# Mutating a minibinder against an IPT/TIG domain

Our target is an IPT/TIG domain-containing protein from a Gemmatimonadota bacterium.

Target sequence: MPGSYALKSFCSGTKPDRAGTSGNNITITGTNAIGNFSASVTSQGITTNYSGTYSTTPPDGITVHLTSPLPTDLVGTYRLRNDSLAVSGTVAGQRLSLVGTRVP

Starting minibinder: SALAFLKEQRNQFESAYRSLSKLLKELEKKGPDDKEVIRKIREALDNLSNMMDFNMALIKAAEAKSQ

Predicted starting complex, target first:
């Protein structure tokens, strides 16, 4: 799971997956089982920086513990295939999904 | 505070959304010559809406913790 990823899609709730999150990034350090992440997401000149930790439970369970901007958990599932990481889950009752592709 | 920061970001997102929505409405009145620009603006509004939804989820989580 460690690596640098370009964010290719970011969806909240039932809205369509949207191209146009290019240039946004996620950096993951640690192992496939436990580690740290940071992300920078900009939309219309408004930048949000996210950081925290994650842990996984076989076969595909993930808990993302956001620490900034707010301590809260996303509980869900992940899929890691070659250069692609997909995470989906729920935070505060809101469905969230994202796809990142590993950058060289 | 985290909640105050998130609410300020909400205000920024809402302001950007309203401005871009107003621009879109003006361009749609001008007719078909701006189709590519109109499409790009609709994509930007969708991206803003996704960020606004996630921002709202975080605000709700913060409010639940401070009850």
């Amino acid at each position: 799971m460690p690596g640098s990823y370009a964010l290719k899609s970011f969806c909240s709730g039932t809205k369509p997956d949207r191209a146009g999150t290019s240039g946004n990034n996620i950096t993951i350090t640690g192992t496939n089982a436990i580690g740290n992440f940071s992300a920078s997401v900009t939309s219309q000149g408004i930048t949000t920086n996210y950081s925290g930790t994650y842990s996984t439970t076989p076969p595909d369970g993930i808990t993302v513990h956001l620490t900034s901007p707010l301590p809260t958990d996303l509980v869900g599932t992940y899929r890691l295939r070659n250069d692609s990481l997909a995470v989906s889950g729920t935070v505060a009752g809101q469905r969230l999904s994202l796809v990142g592709t590993r950058v060289p | 505070s985290a909640l105050a920061f998130l609410k300020e970001q909400r205000n920024q997102f809402e302001s950007a959304y309203r401005s871009l929505s107003k621009l879109l409405k003006e361009l749609e009145k001008k007719g078909p010559d701006d189709k590519e620009v109109i499409r790009k603006i609709r994509e930007a509004l969708d991206n803003l809406s996704n960020m606004m939804d996630f921002n709202m989820a975080l605000i709700k989580a913060a409010e639940a913790k401070s009850q």

Every structure and binding outcome here comes from computation, with nothing measured at the bench.

## 1. N47→Q and S49→Y

We begin on the binder's second helix with N47→Q and S49→Y. N47 hydrogen-bonds to the backbone of target G20, and S49 rests against target K15.

Computed binding is essentially unchanged, so the starting design remains the current lead. Q47 trades the hydrogen bond for contact with target T21, while Y49 still meets K15. The larger side chains seem to bring no net benefit.

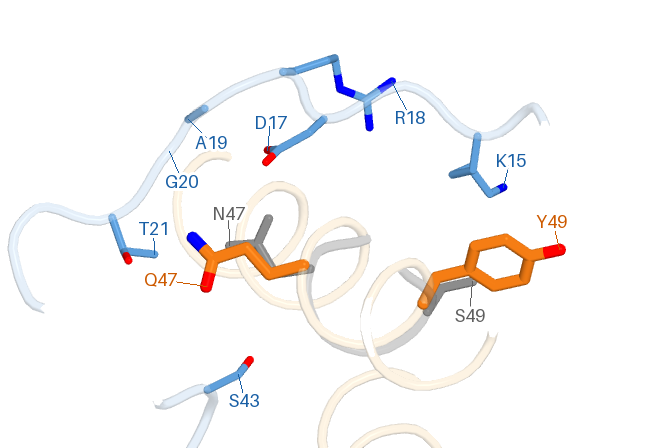
N47→Q and S49→Y near target K15, G20 and T21, with old side chains in gray, new ones in orange and target residues in blue. The close-ups each come from a single predicted structure, whose polar contacts are dashed; a bond that most other predictions lack is treated as absent in the text.

## 2. N47→A and K65→M

Next come N47→A and K65→M. Both old residues hydrogen-bond to the target's backbone, N47 at G20 and K65, near the end of helix 2, at P71.

This variant ranks better and becomes the current lead. A47 only grazes target D17, A19 and S43, while M65 settles against target L70. Both hydrogen bonds are evidently dispensable. Methionine beside leucine is a plausible hydrophobic gain, though we cannot separate the two mutations.

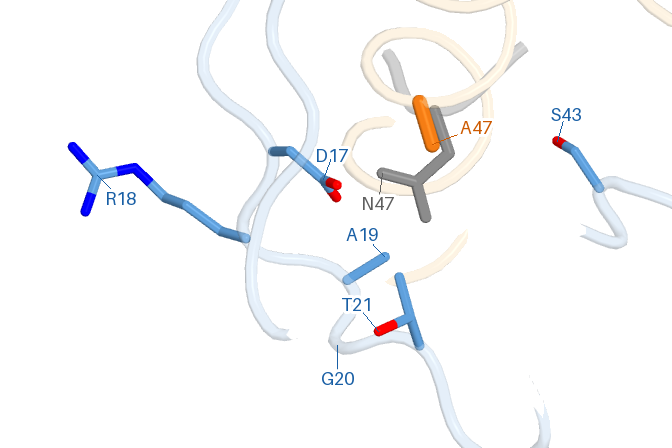
N47→A beside target D17 through T21 and S43.

## 3. F5→Y and Q9→K

Over on helix 1, we have F5→Y and Q9→K. F5 touches target P69, while Q9 lies against target T48 and hydrogen-bonds to it and to the T47 backbone.

Predicted affinity increases, and we carry both mutations forward. Y5 keeps P69, adds T48 and hydrogen-bonds to the backbone of target N49. K9 retains only the T47 bond. Tyrosine's hydroxyl may help by tying the ring to the target's strand.

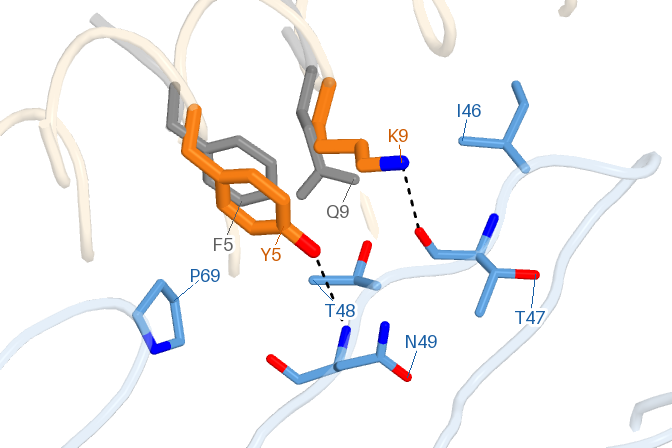
F5→Y and Q9→K beside target I46 through N49 and P69.

## 4. D46→N and A57→L

Back on helix 2, consider D46→N and A57→L. In the current lead, D46 sits against target K15 and A57 against target Q94.

The variant underperforms in silico and is set aside. N46 has no lasting contact, and L57 meets target V91, which the binder's F54 loses. Removing a negative charge near lysine could be the cost, or leucine could be crowding F54.

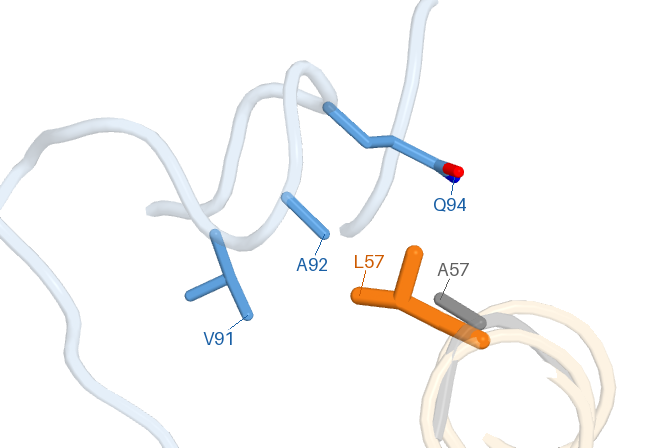
A57→L near target V91, A92 and Q94.

## 5. K25→A and D53→N

Now take K25→A and D53→N. K25, on helix 1, makes no consistent contact with the target, and D53 merely brushes target S12, G13 and Q94.

The ranking hardly moves, and we keep the current lead. A25 stays out of the interface, while N53 touches S12 and hydrogen-bonds to its backbone. So an added hydrogen bond need not pay, perhaps because it only replaces one to water.

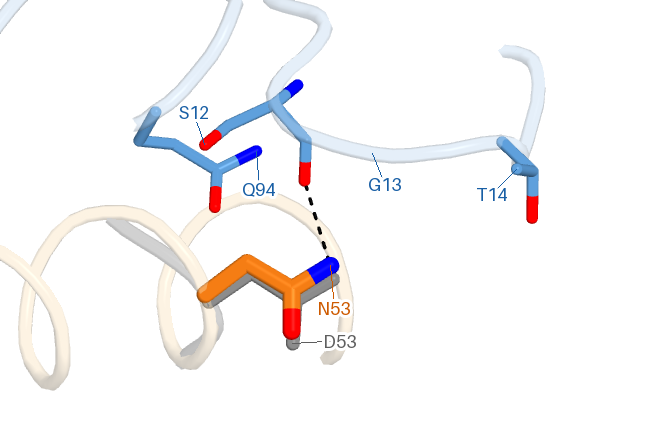
D53→N near target S12, G13, T14 and Q94.

## 6. N50→H and A57→L

Here N50→H accompanies A57→L. A57 touches target Q94. N50, midway along helix 2, nestles against target F10 and C11 and hydrogen-bonds to the backbone of S12, G13 and K15.

Computed binding goes down, so neither mutation stays. H50 reaches target K15, P16 and D17 but loses the G13 bond, and the binder's D46 ends up near the like-charged D17. L57 adds target V91, which binder F54 again gives up. The histidine ring may fit this backbone less neatly than an amide.

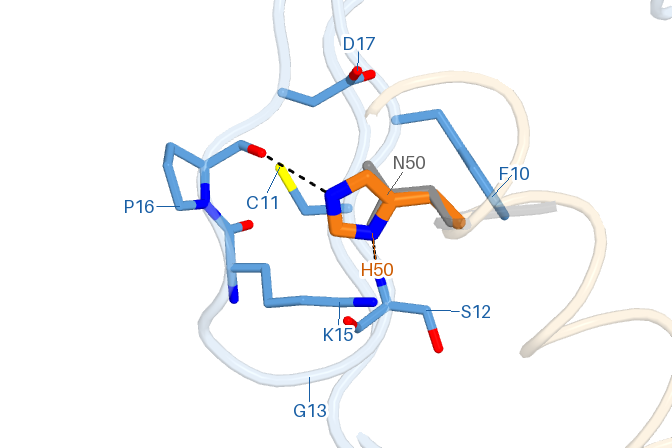
N50→H among target F10 through G13 and K15 through D17.

## 7. Y5→F and N50→D

This variant combines Y5→F with N50→D. Y5 touches target T48 and P69 and bonds to the N49 backbone, while N50 holds the stretch from target F10 to K15.

The modelled interface deteriorates, and the current lead stands. F5 keeps only P69. D50 gains salt bridges to target K15 and R18, but loses F10 and the G13 and K15 backbone bonds. Unlike asparagine, aspartate's side chain cannot donate hydrogen bonds, which may matter here, although the missing tyrosine hydroxyl could also contribute.

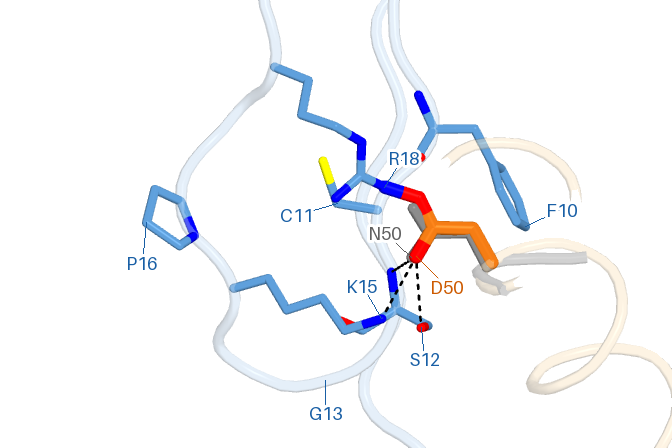
N50→D near target F10, C11, S12, K15 and R18.

## 8. A62→F and M65→L

At the far end of helix 2 come A62→F and M65→L. Both old residues touch target L70, and M65 also reaches P71.

This pair ranks worse and is dropped. F62 still meets L70, but L65 has no persistent contact, and the binder's L58 loses L70. Perhaps the ring pushes the helix away, or branched leucine lacks methionine's reach.

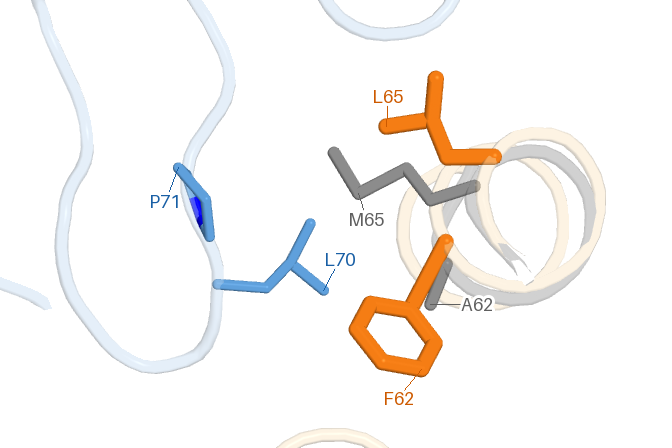
A62→F and M65→L beside target L70 and P71.

## 9. K9→R and L58→F

Now we have K9→R and L58→F. K9 bonds to the backbone of target T47, and L58, on helix 2, lies against target L66 and L70.

Predicted affinity decreases sharply, leaving the current lead in place. R9 preserves the T47 bond. F58 keeps L66, loses L70 and spreads across target Y50, T72, V91 and A92, while the binder's N50 loses target F10 and its K15 bond. The ring may shift the helix. Notice that touching more residues does not guarantee a better fit.

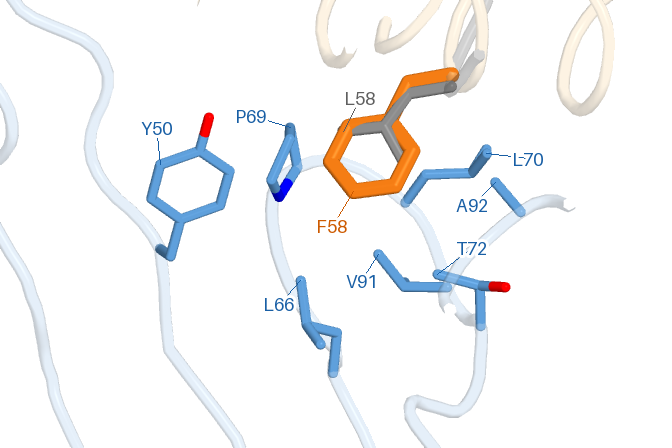
L58→F among target Y50, L66, L70, T72, V91 and A92.

## 10. A57→P and L58→K

These mutations are neighbors: A57→P and L58→K. A57 contacts target Q94, and L58 contacts target L66 and L70.

The variant ranks far worse and is discarded. The prediction cannot place the binder reliably, so we have no contacts to read. Proline tends to break helices, and lysine brings charge to a hydrophobic patch; either might be enough.

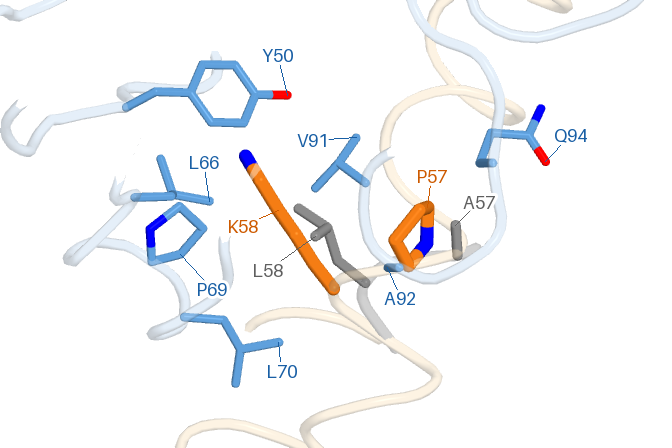
A57→P and L58→K, with the variant laid onto the earlier design's pose, near target L66, L70 and Q94.

## 11. L48→S and N50→H

Staying on helix 2, we pair L48→S with N50→H. L48 leans on target Q44, and N50 touches target F10 and C11 while bonding to the S12, G13 and K15 backbone.

Computed binding drops, and we stay with the current lead. S48 keeps Q44 and adds a hydrogen bond to it. H50 adds contact with target K15 and D17, but of the backbone partners retains only S12. Every replacement of N50 so far has accompanied a decline, suggesting that asparagine suits this site, though none was tested alone.

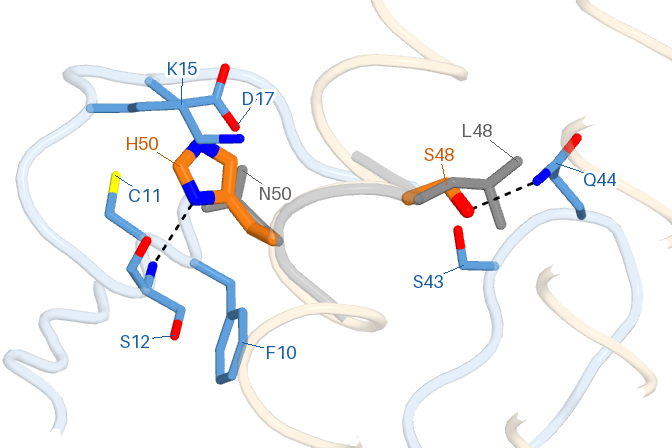
L48→S and N50→H near target F10, S12, K15, D17 and Q44.

## 12. Q12→M and A62→Q

Next, each helix takes a mutation: Q12→M and A62→Q. Q12 rests on target I46, and A62 on target L70.

The modelled interface deteriorates badly, so both are left behind. The new residues keep the same partners, and their contacts do not explain so large a fall. One clue is that binder L58 loses L70, as it did with A62→F, so position 62 may need to stay small.

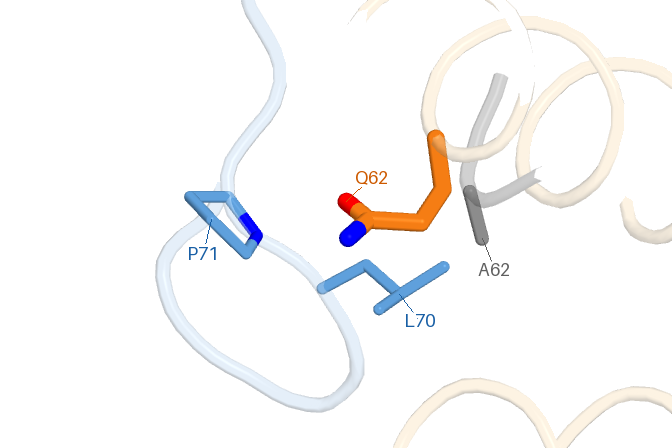
A62→Q beside target L70 and P71.

## 13. D53→Y and L58→H

Let's turn to D53→Y and L58→H. D53 skims target S12, G13 and Q94, while L58 sits against target L66 and L70.

This variant underperforms in silico by a wide margin, and the current lead holds. Y53 touches S12. H58 loses L66, meets target Y50, P69, L70 and T72, and bonds to the L70 backbone. A polar ring probably replaces leucine poorly here, though the tyrosine may share responsibility.

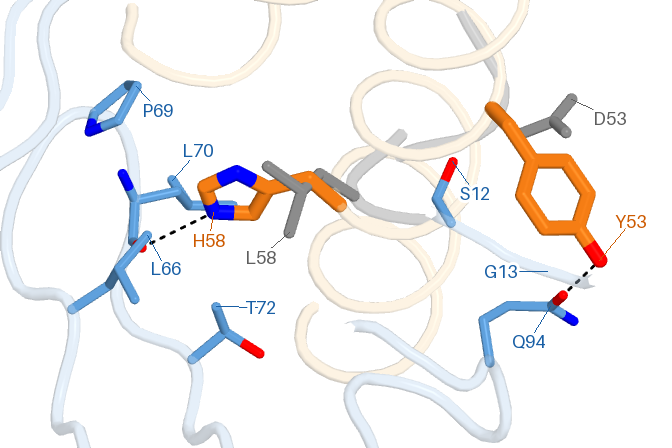
D53→Y and L58→H near target S12, L66, P69, L70 and T72.

## 14. M51→S and L58→K

Now M51→S joins L58→K. Both old residues make hydrophobic contacts on the target, M51 with F10 and V41, and L58 with L66 and L70.

Predicted affinity falls steeply, and the variant is rejected. No dependable binding arrangement emerges. Serine probably cannot span methionine's site, but both variants with K58 have lost a defined pose, which makes that charge the common suspect.

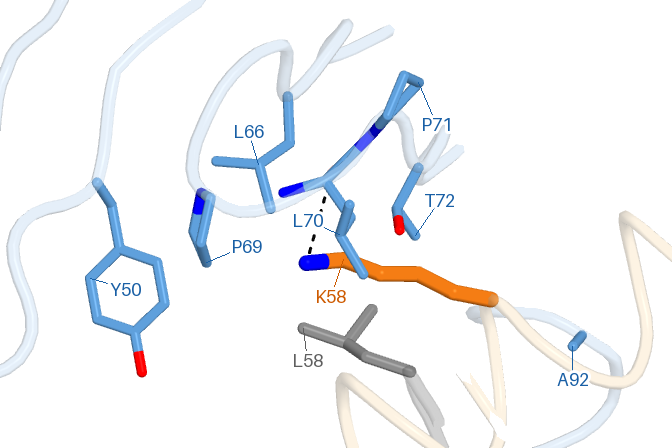
L58→K near target Y50, L66, L70 and T72.

## 15. F54→Y and M65→E

Consider F54→Y and M65→E. F54, on helix 2, sits among target F10, Y50, V91 and L96, with a backbone hydrogen bond to S12. M65 covers target L70 and P71.

Computed binding goes down heavily, so we keep neither. Y54 bonds to the backbone of target C11 and S97 but leaves Y50 and V91, and E65 scarcely reaches P71. The hydroxyl may pull the ring out of its hydrophobic seat, while glutamate is a poor partner for leucine and proline.

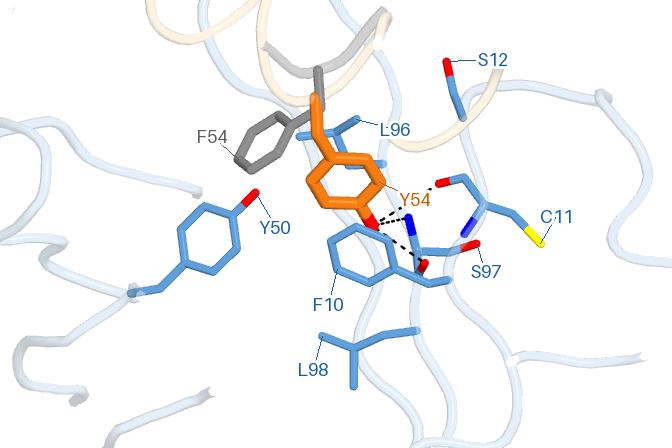
F54→Y among target F10, C11, Y50, L96 and S97.

## 16. M51→K and A61→Q

Here we have M51→K and A61→Q, both on helix 2. M51 touches target F10 and V41, while A61 is only just within reach of target L70 and A92.

The variant outperforms the current lead in silico and takes its place. K51 keeps F10 and V41, adds target S43 and hydrogen-bonds to target T21. Q61 lies against L70 and A92 and bonds to target T72. Each seems to use its carbon chain for packing and its tip for a polar partner, though we cannot divide the credit.

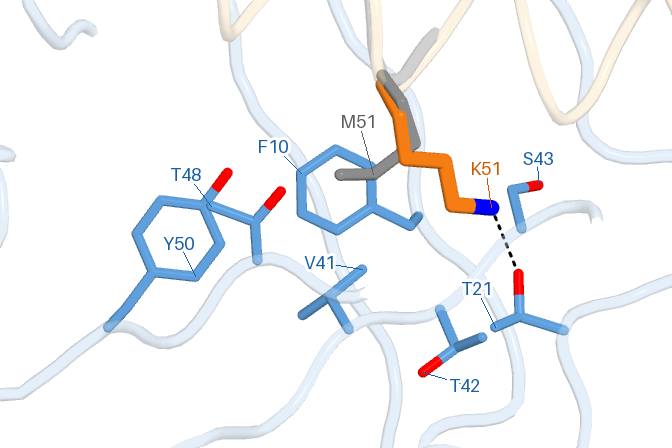
M51→K among target F10, T21, V41 and S43.

## 17. E43→D and A57→L

On that background come E43→D and A57→L. E43, early in helix 2, touches target A19, and A57 touches target Q94.

Predicted affinity stays about level, and the current lead is retained. D43 moves to target R18 and L57 adds target V91, while binder Q61 loses target L70. Gains and losses may cancel. Leucine at 57 looks tolerable here, so it may not have caused the earlier declines.

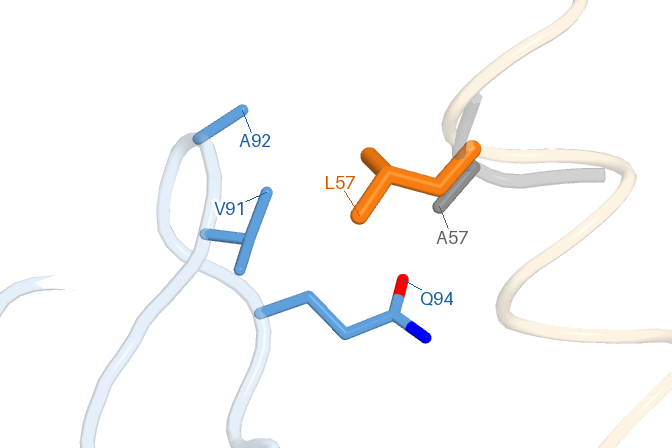
A57→L beside target V91, A92 and Q94.

## 18. Y5→F and K9→F

We return to helix 1 with Y5→F and K9→F. Y5 touches target T48 and P69 and bonds to the N49 backbone, and K9 bonds to the T47 backbone.

The variant ranks worse and is not adopted. F5 keeps only P69, while F9 lies along target I46, T47 and T48. Both backbone hydrogen bonds are gone, and the added nonpolar contact apparently does not compensate.

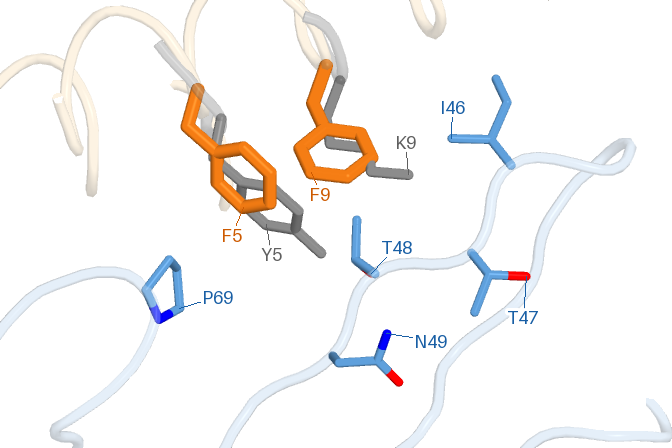
Y5→F and K9→F beside target I46 through N49 and P69.

## What this target wants

The best design overall is variant 16, carrying F5→Y, Q9→K, N47→A, M51→K, A61→Q and K65→M. It ranks far better than the start, and its interface is predicted with confidence.

Final sequence: SALAYLKEKRNQFESAYRSLSKLLKELEKKGPDDKEVIRKIREALDALSNKMDFNMALIKQAEAMSQ

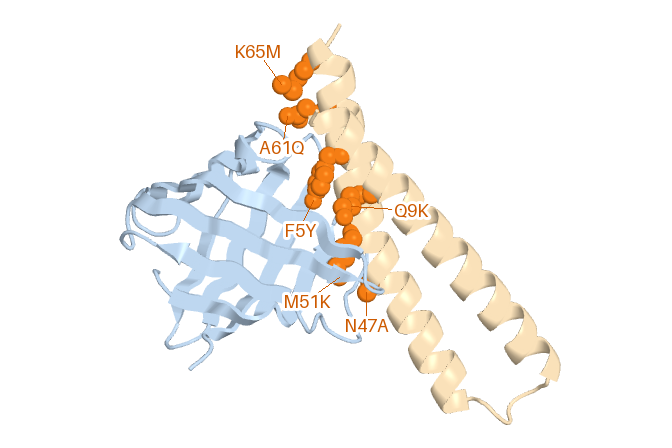
The whole final complex, with the target in pale blue, the binder in pale orange and side chains that differ from the start as orange spheres.

Because the mutations came in pairs, preferences at single positions are inferences. On helix 2, the predictions favor a hydrophobic center: F54 among target F10, Y50, V91 and L96, and L58 against target L66 and L70. A small A62 and a flexible M65 complete the cover over L70.

Around that center, they favor polar groups that reach a specific partner. Binder N50 bonds to the target backbone around S12, and the long side chains of K51 and Q61 reach target T21 and T72. On helix 1, Y5 and K9 bond to the backbone of target N49 and T47, while Q12 and F13 rest on target I46.

The predictions argue against rings or charge at binder position 58, tyrosine at 54, proline at 57, bulk at 62, leucine or glutamate at 65, and replacing N50 or Y5. Above all, they favor keeping the hydrophobic center and the backbone hydrogen bonds intact over collecting extra contacts at their expense.